Scientist: How does a nanobody grip a surface where aromatic and aliphatic side chains lie among acids and arginines? That is the problem posed by this largely helical site on the bacterial ribonuclease VapC.

The target sequence is: MSDVLVDTSVWLEFFRVRDSPYAAALDQLLEEERVCTSNLIKAEIIPGARTPRQFRELKDYFDALPLAKEPTSLWEEIIDVQFRLKRMGINGISIPDLMIAVVANAAGKAIFTKDNDFRLIQRGLPVTLLEHPT

The starting nanobody is: QVQLQESGGGLVQAGGSLRLSCAASGTISSIPSMGWYRQAPGKERELVASIRSGISTKYADSVKGRFTISRDNAKNTVYLQMNSLKPEDTAVYYCAVLDLRGILSGESREYWGQGTQVTVSS

Predicted structure:
Amino acid sequence: MSDVLVDTSVWLEFFRVRDSPYAAALDQLLEEERVCTSNLIKAEIIPGARTPRQFRELKDYFDALPLAKEPTSLWEEIIDVQFRLKRMGINGISIPDLMIAVVANAAGKAIFTKDNDFRLIQRGLPVTLLEHPT
Amino acid sequence: QVQLQESGGGLVQAGGSLRLSCAASGTISSIPSMGWYRQAPGKERELVASIRSGISTKYADSVKGRFTISRDNAKNTVYLQMNSLKPEDTAVYYCAVLDLRGILSGESREYWGQGTQVTVSS
């Protein structure tokens, strides 16, 4: 079951660095068929291809992954979460990070990320983070 | 590291069929595309068929309608069903994959098997 939404930070390391702890952890999750993606993550990664062949390879790869879909209430939830975070003194959380968090929360997925901002987001939205990849 | 092992080649009469298999071992989770290439004596290696994520297939014009590529993701194995074989299909057939790790830094790797001989007699 695809219970882990892997965010852009981990995917970029996977595609840019052949050998890293995050890439090894992602490999294990992929072999266990636990990984899903989102439309935002695809949009952030696939255009980074340097050639039409690479573009097609990346696109085909992501198109074969299970998709965690945006809830119909996506934008309302982003607005609400951003306001709650600002009321807590947490400023500067990006809209893309909130989109990932809202999608993961709505789909019941844990987030695998290198981005520490998700710890802050967690204070305003009950997302689960995959803590210690092994 | 990826290792590829081809099997299923051999001698067959024109009009016959063969099924090639390519089993991949090692870490292949980053590999969306597996394919078959062939090289006849004195000729350059050419793409025969490729399959991407089990959905998108591509075939050389010379084999369309006769060859079918398929993939068993659970076994990390790609198959090439070759029907209506012709003497012109005689070649060493190679399985190949592209590893996506490092693709955005230009360090992606291609992995090739040792090849399996297909000989079609008239």

Colleague: Numbering is sequential along each chain, with no antibody scheme. All structures and binding outcomes here come from computation rather than measurement.

Scientist: What does p.Leu104Val/p.Ser105Asn do in CDR3?

Colleague: Predicted binding is weaker. In the starting design, Leu104 lies against the target's Phe15 and Gly48 and shares a backbone hydrogen bond with Phe15, while Ser105 bonds to the target's Arg16 backbone. The variant has no reliable pose, so its contacts cannot explain the loss.

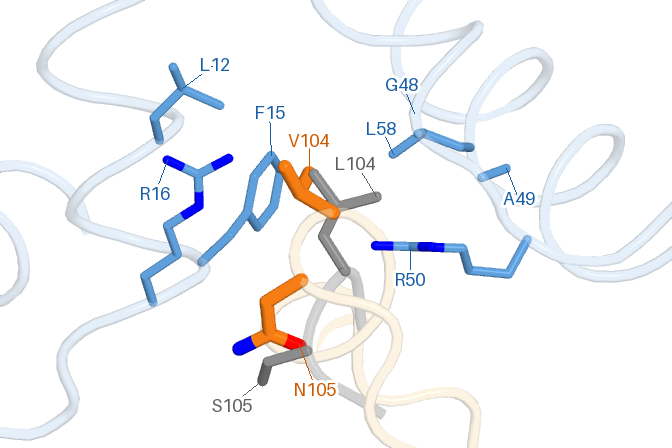
p.Leu104Val/p.Ser105Asn near target Phe15, Arg16 and Gly48, with old side chains gray, new ones orange and target residues blue. Only one of the repeated predictions is pictured each time, with dashes for its possible hydrogen bonds; some don't hold up in repeat predictions, and the text doesn't count them.

Scientist: And p.Gly102Thr/p.Ser105Arg?

Colleague: The pair is expected to hurt. Gly102 normally pairs its backbone with the target's Phe15. Threonine may restrict that loop, and arginine may be repelled by the target's Arg16, but the modelled placement is too uncertain to tell.

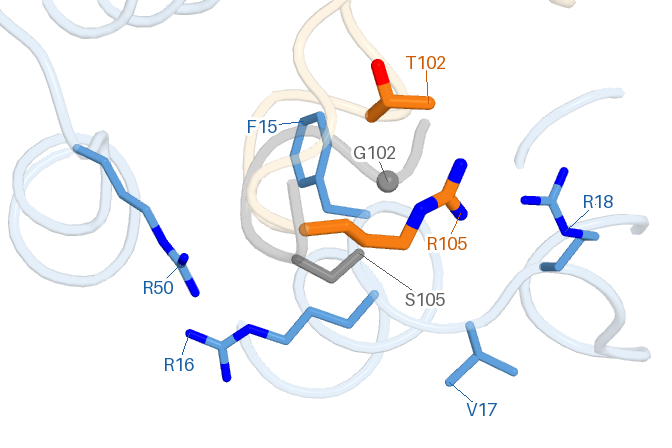
p.Gly102Thr/p.Ser105Arg near target Phe15, Arg16 and Arg18.

Scientist: What about p.Thr27Glu in CDR1?

Colleague: Predicted binding is essentially unchanged. Threonine only grazes the target's Asp27, and glutamate finds no lasting partner. The starting design remains the running best.

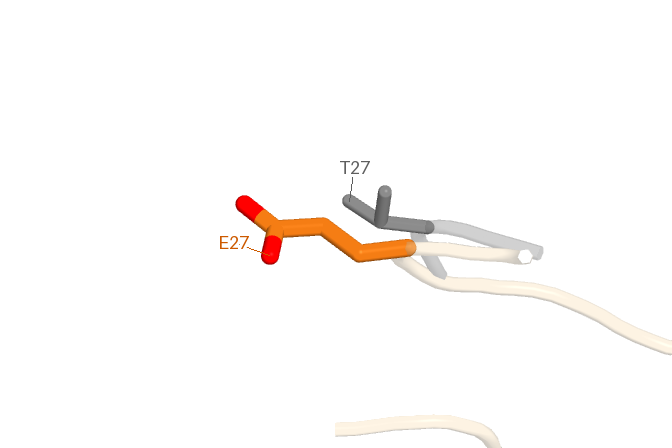
p.Thr27Glu, with the old binder overlaid on the new pose and no target residue near enough to draw.

Scientist: How does p.Ile103Lys/p.Leu104Met fare?

Colleague: It is expected to reduce affinity. Both original CDR3 residues cover the target's Phe15 and bond to its backbone, and Ile103 also meets the target's Gln54. No dependable pose emerges; burying a lysine charge here may be costly.

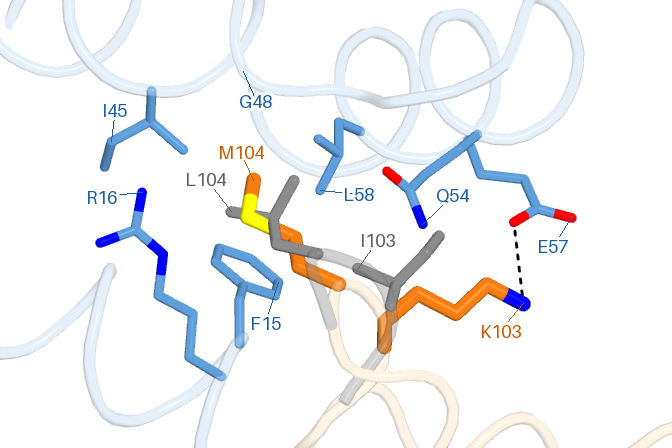
p.Ile103Lys/p.Leu104Met near target Phe15, Gly48 and Gln54.

Scientist: Suppose the step is p.Ser33Tyr/p.Arg101Tyr?

Colleague: Predicted binding weakens. Ser33 in CDR1 scarcely reaches the target's Glu57, whereas Arg101 in CDR3 rests on the target's Phe14 and forms a salt bridge with its Asp27. Tyrosine cannot supply that charge, though with the pose unresolved neither mutation can be singled out.

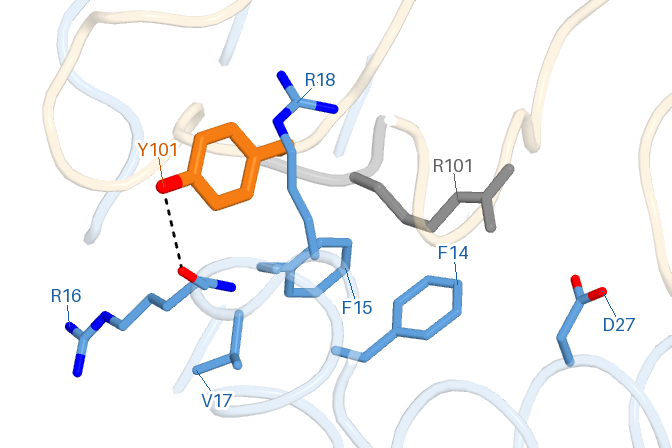
p.Arg101Tyr near target Phe14, Arg18 and Asp27.

Scientist: What happens with p.Thr27Gly/p.Leu98Tyr?

Colleague: This is expected to enhance affinity, and it becomes the running best. In CDR3, Tyr98 keeps leucine's contact with the target's Glu57 and extends to its Arg53. Gly27 hardly touches the target, while nearby Ser30 gains hydrogen bonds to the target's Asp27. This step cannot apportion the credit.

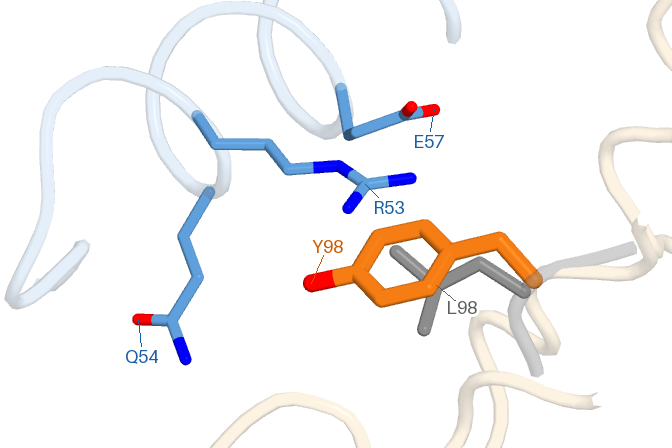
p.Leu98Tyr near target Arg53, Gln54 and Glu57.

Scientist: From there, p.Leu100Phe/p.Arg101Pro?

Colleague: Predicted binding is far weaker. Leu100 in CDR3 had rested on the target's Tyr61, and Arg101 had reached its Phe14, Ala23, Asp27 and Arg18 backbone. The new pose is unreliable, but proline lacks both a charge and a backbone NH, which plausibly matters.

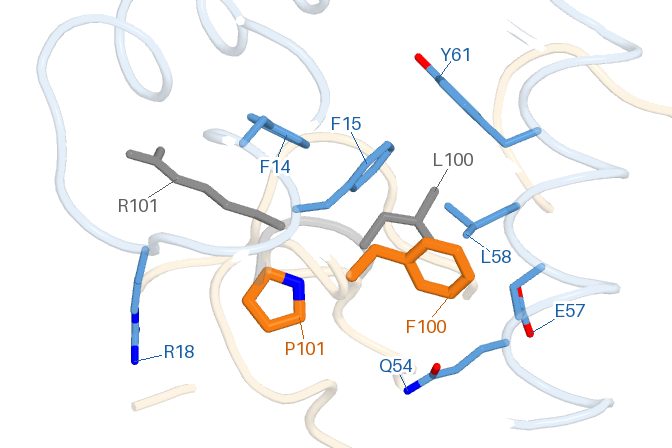
p.Leu100Phe/p.Arg101Pro overlaid on the earlier pose, near target Phe14, Phe15 and Tyr61.

Scientist: And p.Arg52His/p.Lys58His around CDR2?

Colleague: These mutations are expected to hurt. Arg52 loses its salt bridge to the target's Glu57, and Lys58 its bridge to the target's Asp60, although His52 still touches the target's Tyr61. Histidine, shorter and mostly neutral, probably serves these acids poorly.

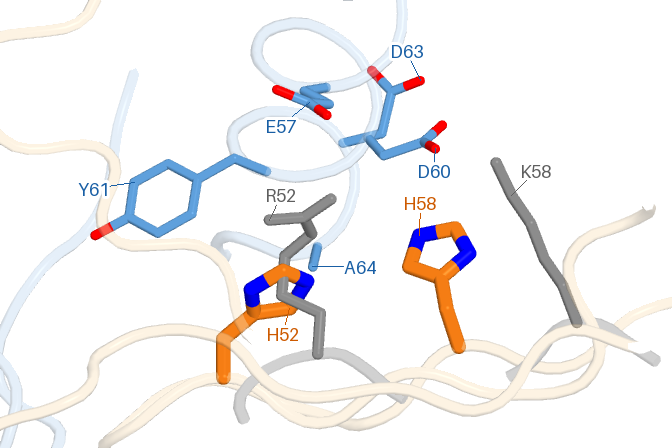
p.Arg52His/p.Lys58His near target Glu57, Asp60 and Tyr61.

Scientist: What does p.Ser30Gly/p.Leu100Arg give?

Colleague: Much weaker predicted binding. Glycine removes the CDR1 hydroxyl that bonds to the target's Asp27, and arginine puts a charge where leucine met the target's Tyr61. Either could be responsible, as no trustworthy pose results.

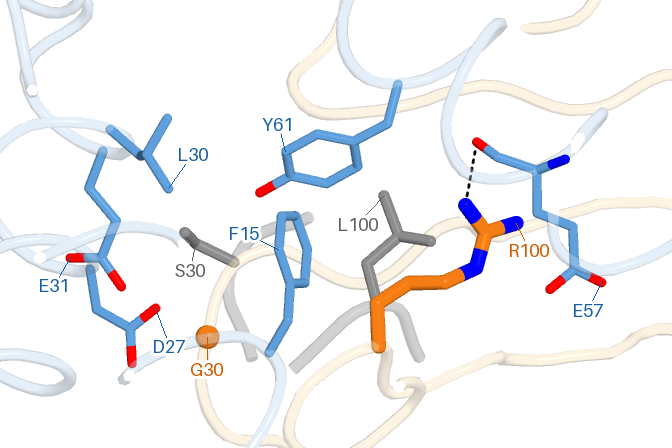
p.Ser30Gly/p.Leu100Arg near target Asp27, Glu31 and Tyr61.

Scientist: What about p.Arg52Tyr?

Colleague: It is expected to reduce affinity. Tyrosine keeps the contact with the target's Tyr61 but forfeits the salt bridge to its Glu57. In this setting, nothing seems to make up for that loss.

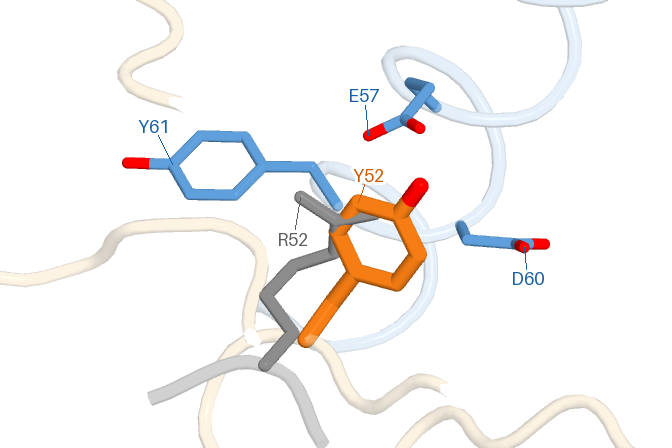
p.Arg52Tyr near target Glu57, Asp60 and Tyr61.

Scientist: How about p.Ser30Thr/p.Ser105Thr?

Colleague: Predicted binding is weaker. Thr105 gains contact with the target's Arg16, but Thr30 merely leans on the target's Asp27, without serine's hydrogen bonds. The binder's Ile31 also leaves the target's Phe14, Leu30 and Tyr61, suggesting that CDR1 fits less well.

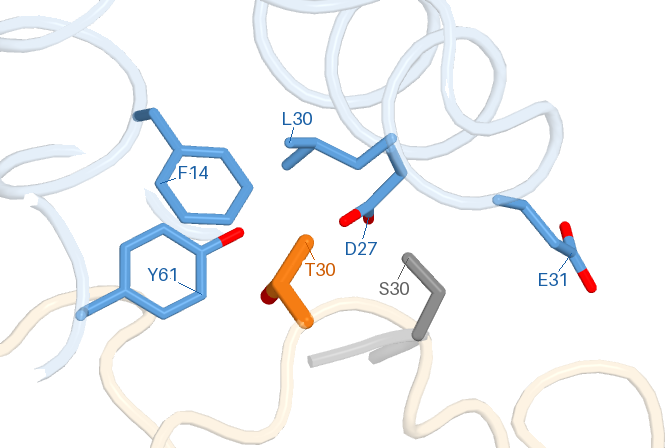
p.Ser30Thr near target Asp27, Leu30 and Glu31.

Scientist: And p.Ser53Leu in CDR2?

Colleague: That mutation is expected to hurt. Serine had no stable partner; leucine reaches the target's Leu30 and Glu31, while the binder's Ile31 loses the target's Phe14. The new contact may come at CDR1's expense.

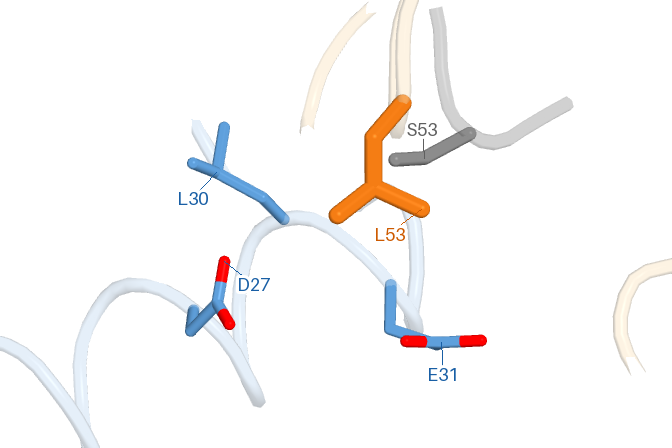
p.Ser53Leu near target Asp27, Leu30 and Glu31, with the old binder overlaid on the new pose.

Scientist: What follows from p.Ser105Gly/p.Arg109Lys?

Colleague: Weaker predicted binding. Position 105 only brushes the target either way, and Lys109 eases a close approach of like charges with the target's Arg18. These local contacts do not explain the result.

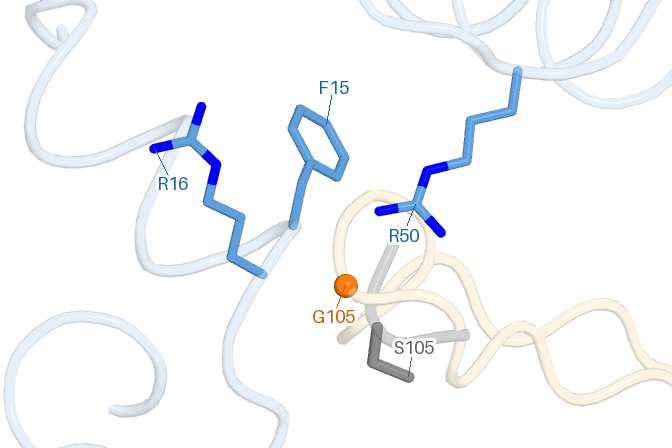
p.Ser105Gly near target Phe15, Arg16 and Arg50.

Scientist: And p.Gly102Ala/p.Ile103Met?

Colleague: The change is expected to reduce affinity. Met103 touches the target's Phe15, Leu58 and Tyr61, but the backbone hydrogen bonds from binder positions 102 and 103 to the target's Phe14 and Phe15 disappear. Extra hydrophobic contact apparently does not replace that pairing.

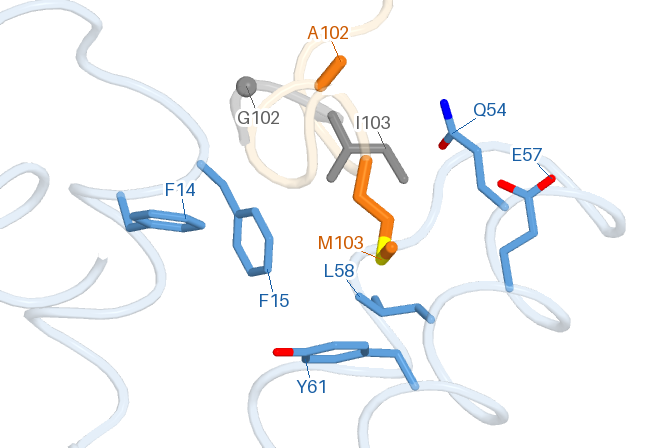
p.Gly102Ala/p.Ile103Met near target Phe14, Phe15, Leu58 and Tyr61.

Scientist: What does p.Arg52Tyr/p.Ser53Leu do?

Colleague: Predicted binding is far stronger, making this the running best, although each mutation alone was expected to hurt. Tyr52 replaces arginine's salt bridge with a hydrogen bond to the target's Glu57 and lies along its Asp60 and Tyr61. Leu53 now meets the target's Tyr61, Ala64 and Leu65, rather than Leu30 and Glu31. Together they seem to let CDR2 settle as neither does separately.

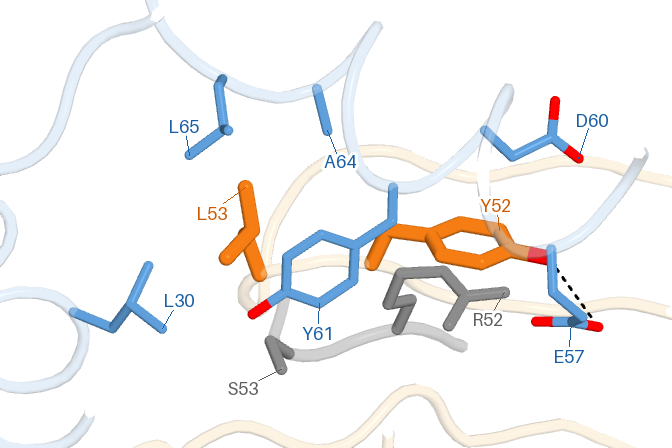
p.Arg52Tyr/p.Ser53Leu near target Glu57, Asp60, Tyr61, Ala64 and Leu65.

Scientist: On that design, p.Leu53Arg/p.Leu100Ala?

Colleague: It is expected to hurt badly. Arg53 leaves the target's Tyr61, Ala64 and Leu65 for its Leu30. Ala100 retains the target's Tyr61 but loses its Phe15 and Leu58, and the whole pose shifts. Both leucines probably help seat the binder, though their shares are not separated.

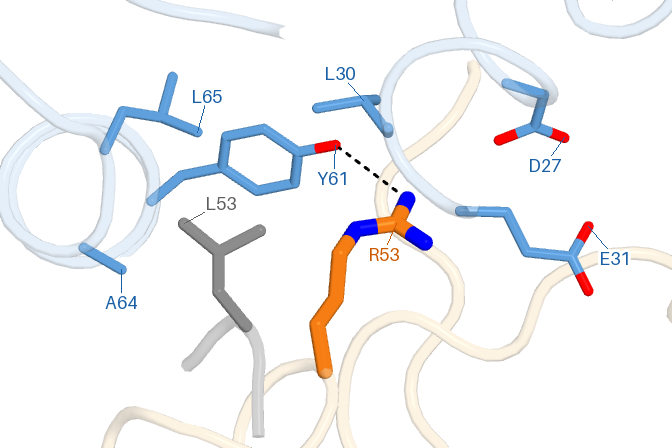
p.Leu53Arg near target Leu30, Tyr61, Ala64 and Leu65.

Scientist: What about the reversal p.Tyr98Leu?

Colleague: Predicted binding becomes much weaker, which isolates tyrosine's value in this background. Leucine still touches the target's Glu57, yet the binder's Arg101 loses its salt bridge to the target's Asp27, and Leu100 loses the target's Leu58. The ring may therefore brace CDR3.

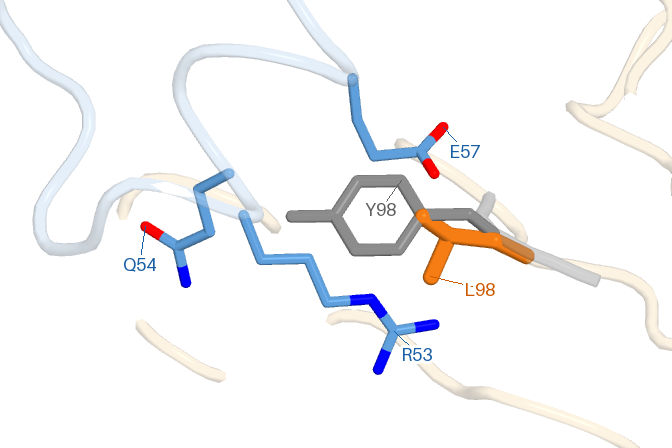
p.Tyr98Leu near target Arg53, Gln54 and Glu57.

Scientist: And p.Ile31Arg in CDR1?

Colleague: It is expected to enhance affinity and is carried forward. Arginine preserves isoleucine's contacts with the target's Leu30, Glu31 and Tyr61, adding a hydrogen bond to the Glu31 backbone and a salt bridge to the target's Glu33. Its long stem and charged tip seem suited to this boundary between hydrophobic and acidic surface.

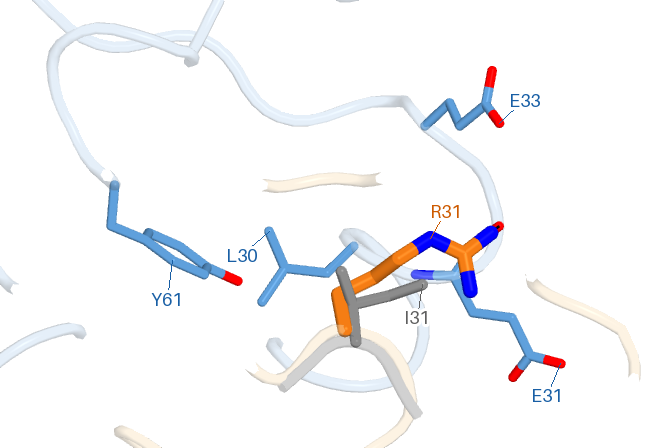
p.Ile31Arg near target Leu30, Glu31, Glu33 and Tyr61.

Scientist: Which design is best overall?

Colleague: The one carrying p.Thr27Gly/p.Ile31Arg/p.Arg52Tyr/p.Ser53Leu/p.Leu98Tyr. Its interface is confidently modelled, and predicted binding is far stronger than at the start.

Its sequence is: QVQLQESGGGLVQAGGSLRLSCAASGGISSRPSMGWYRQAPGKERELVASIYLGISTKYADSVKGRFTISRDNAKNTVYLQMNSLKPEDTAVYYCAVYDLRGILSGESREYWGQGTQVTVSS

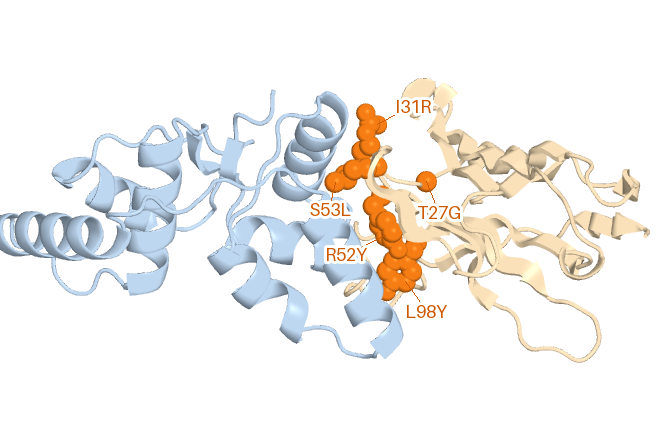
The final complex, with the target pale blue, the binder pale orange and side chains that differ from the start as orange spheres.

Scientist: So what does this target want from a binder?

Colleague: The predictions favor hydrophobic cover over the target's Phe15, Leu58, Tyr61, Ala64 and Leu65, supplied by the binder's Leu53, Leu100, Ile103 and Leu104. They favor Tyr52 and Tyr98 against the target's Glu57, provided Tyr52 and Leu53 come together. Binder residues 102 to 104, beginning with glycine, pair their backbone with the target's Phe14 and Phe15. At the acidic rim, the binder's Ser30 and Arg101 engage the target's Asp27, and Arg31 reaches its Glu33.

They disfavor designs that put charge at binder positions 53, 100 or 103, replace Ser30, Arg101 or Gly102, or return Tyr98 to leucine. Apart from that reversal, these warnings rest on paired mutations, so they are less certain for any single position.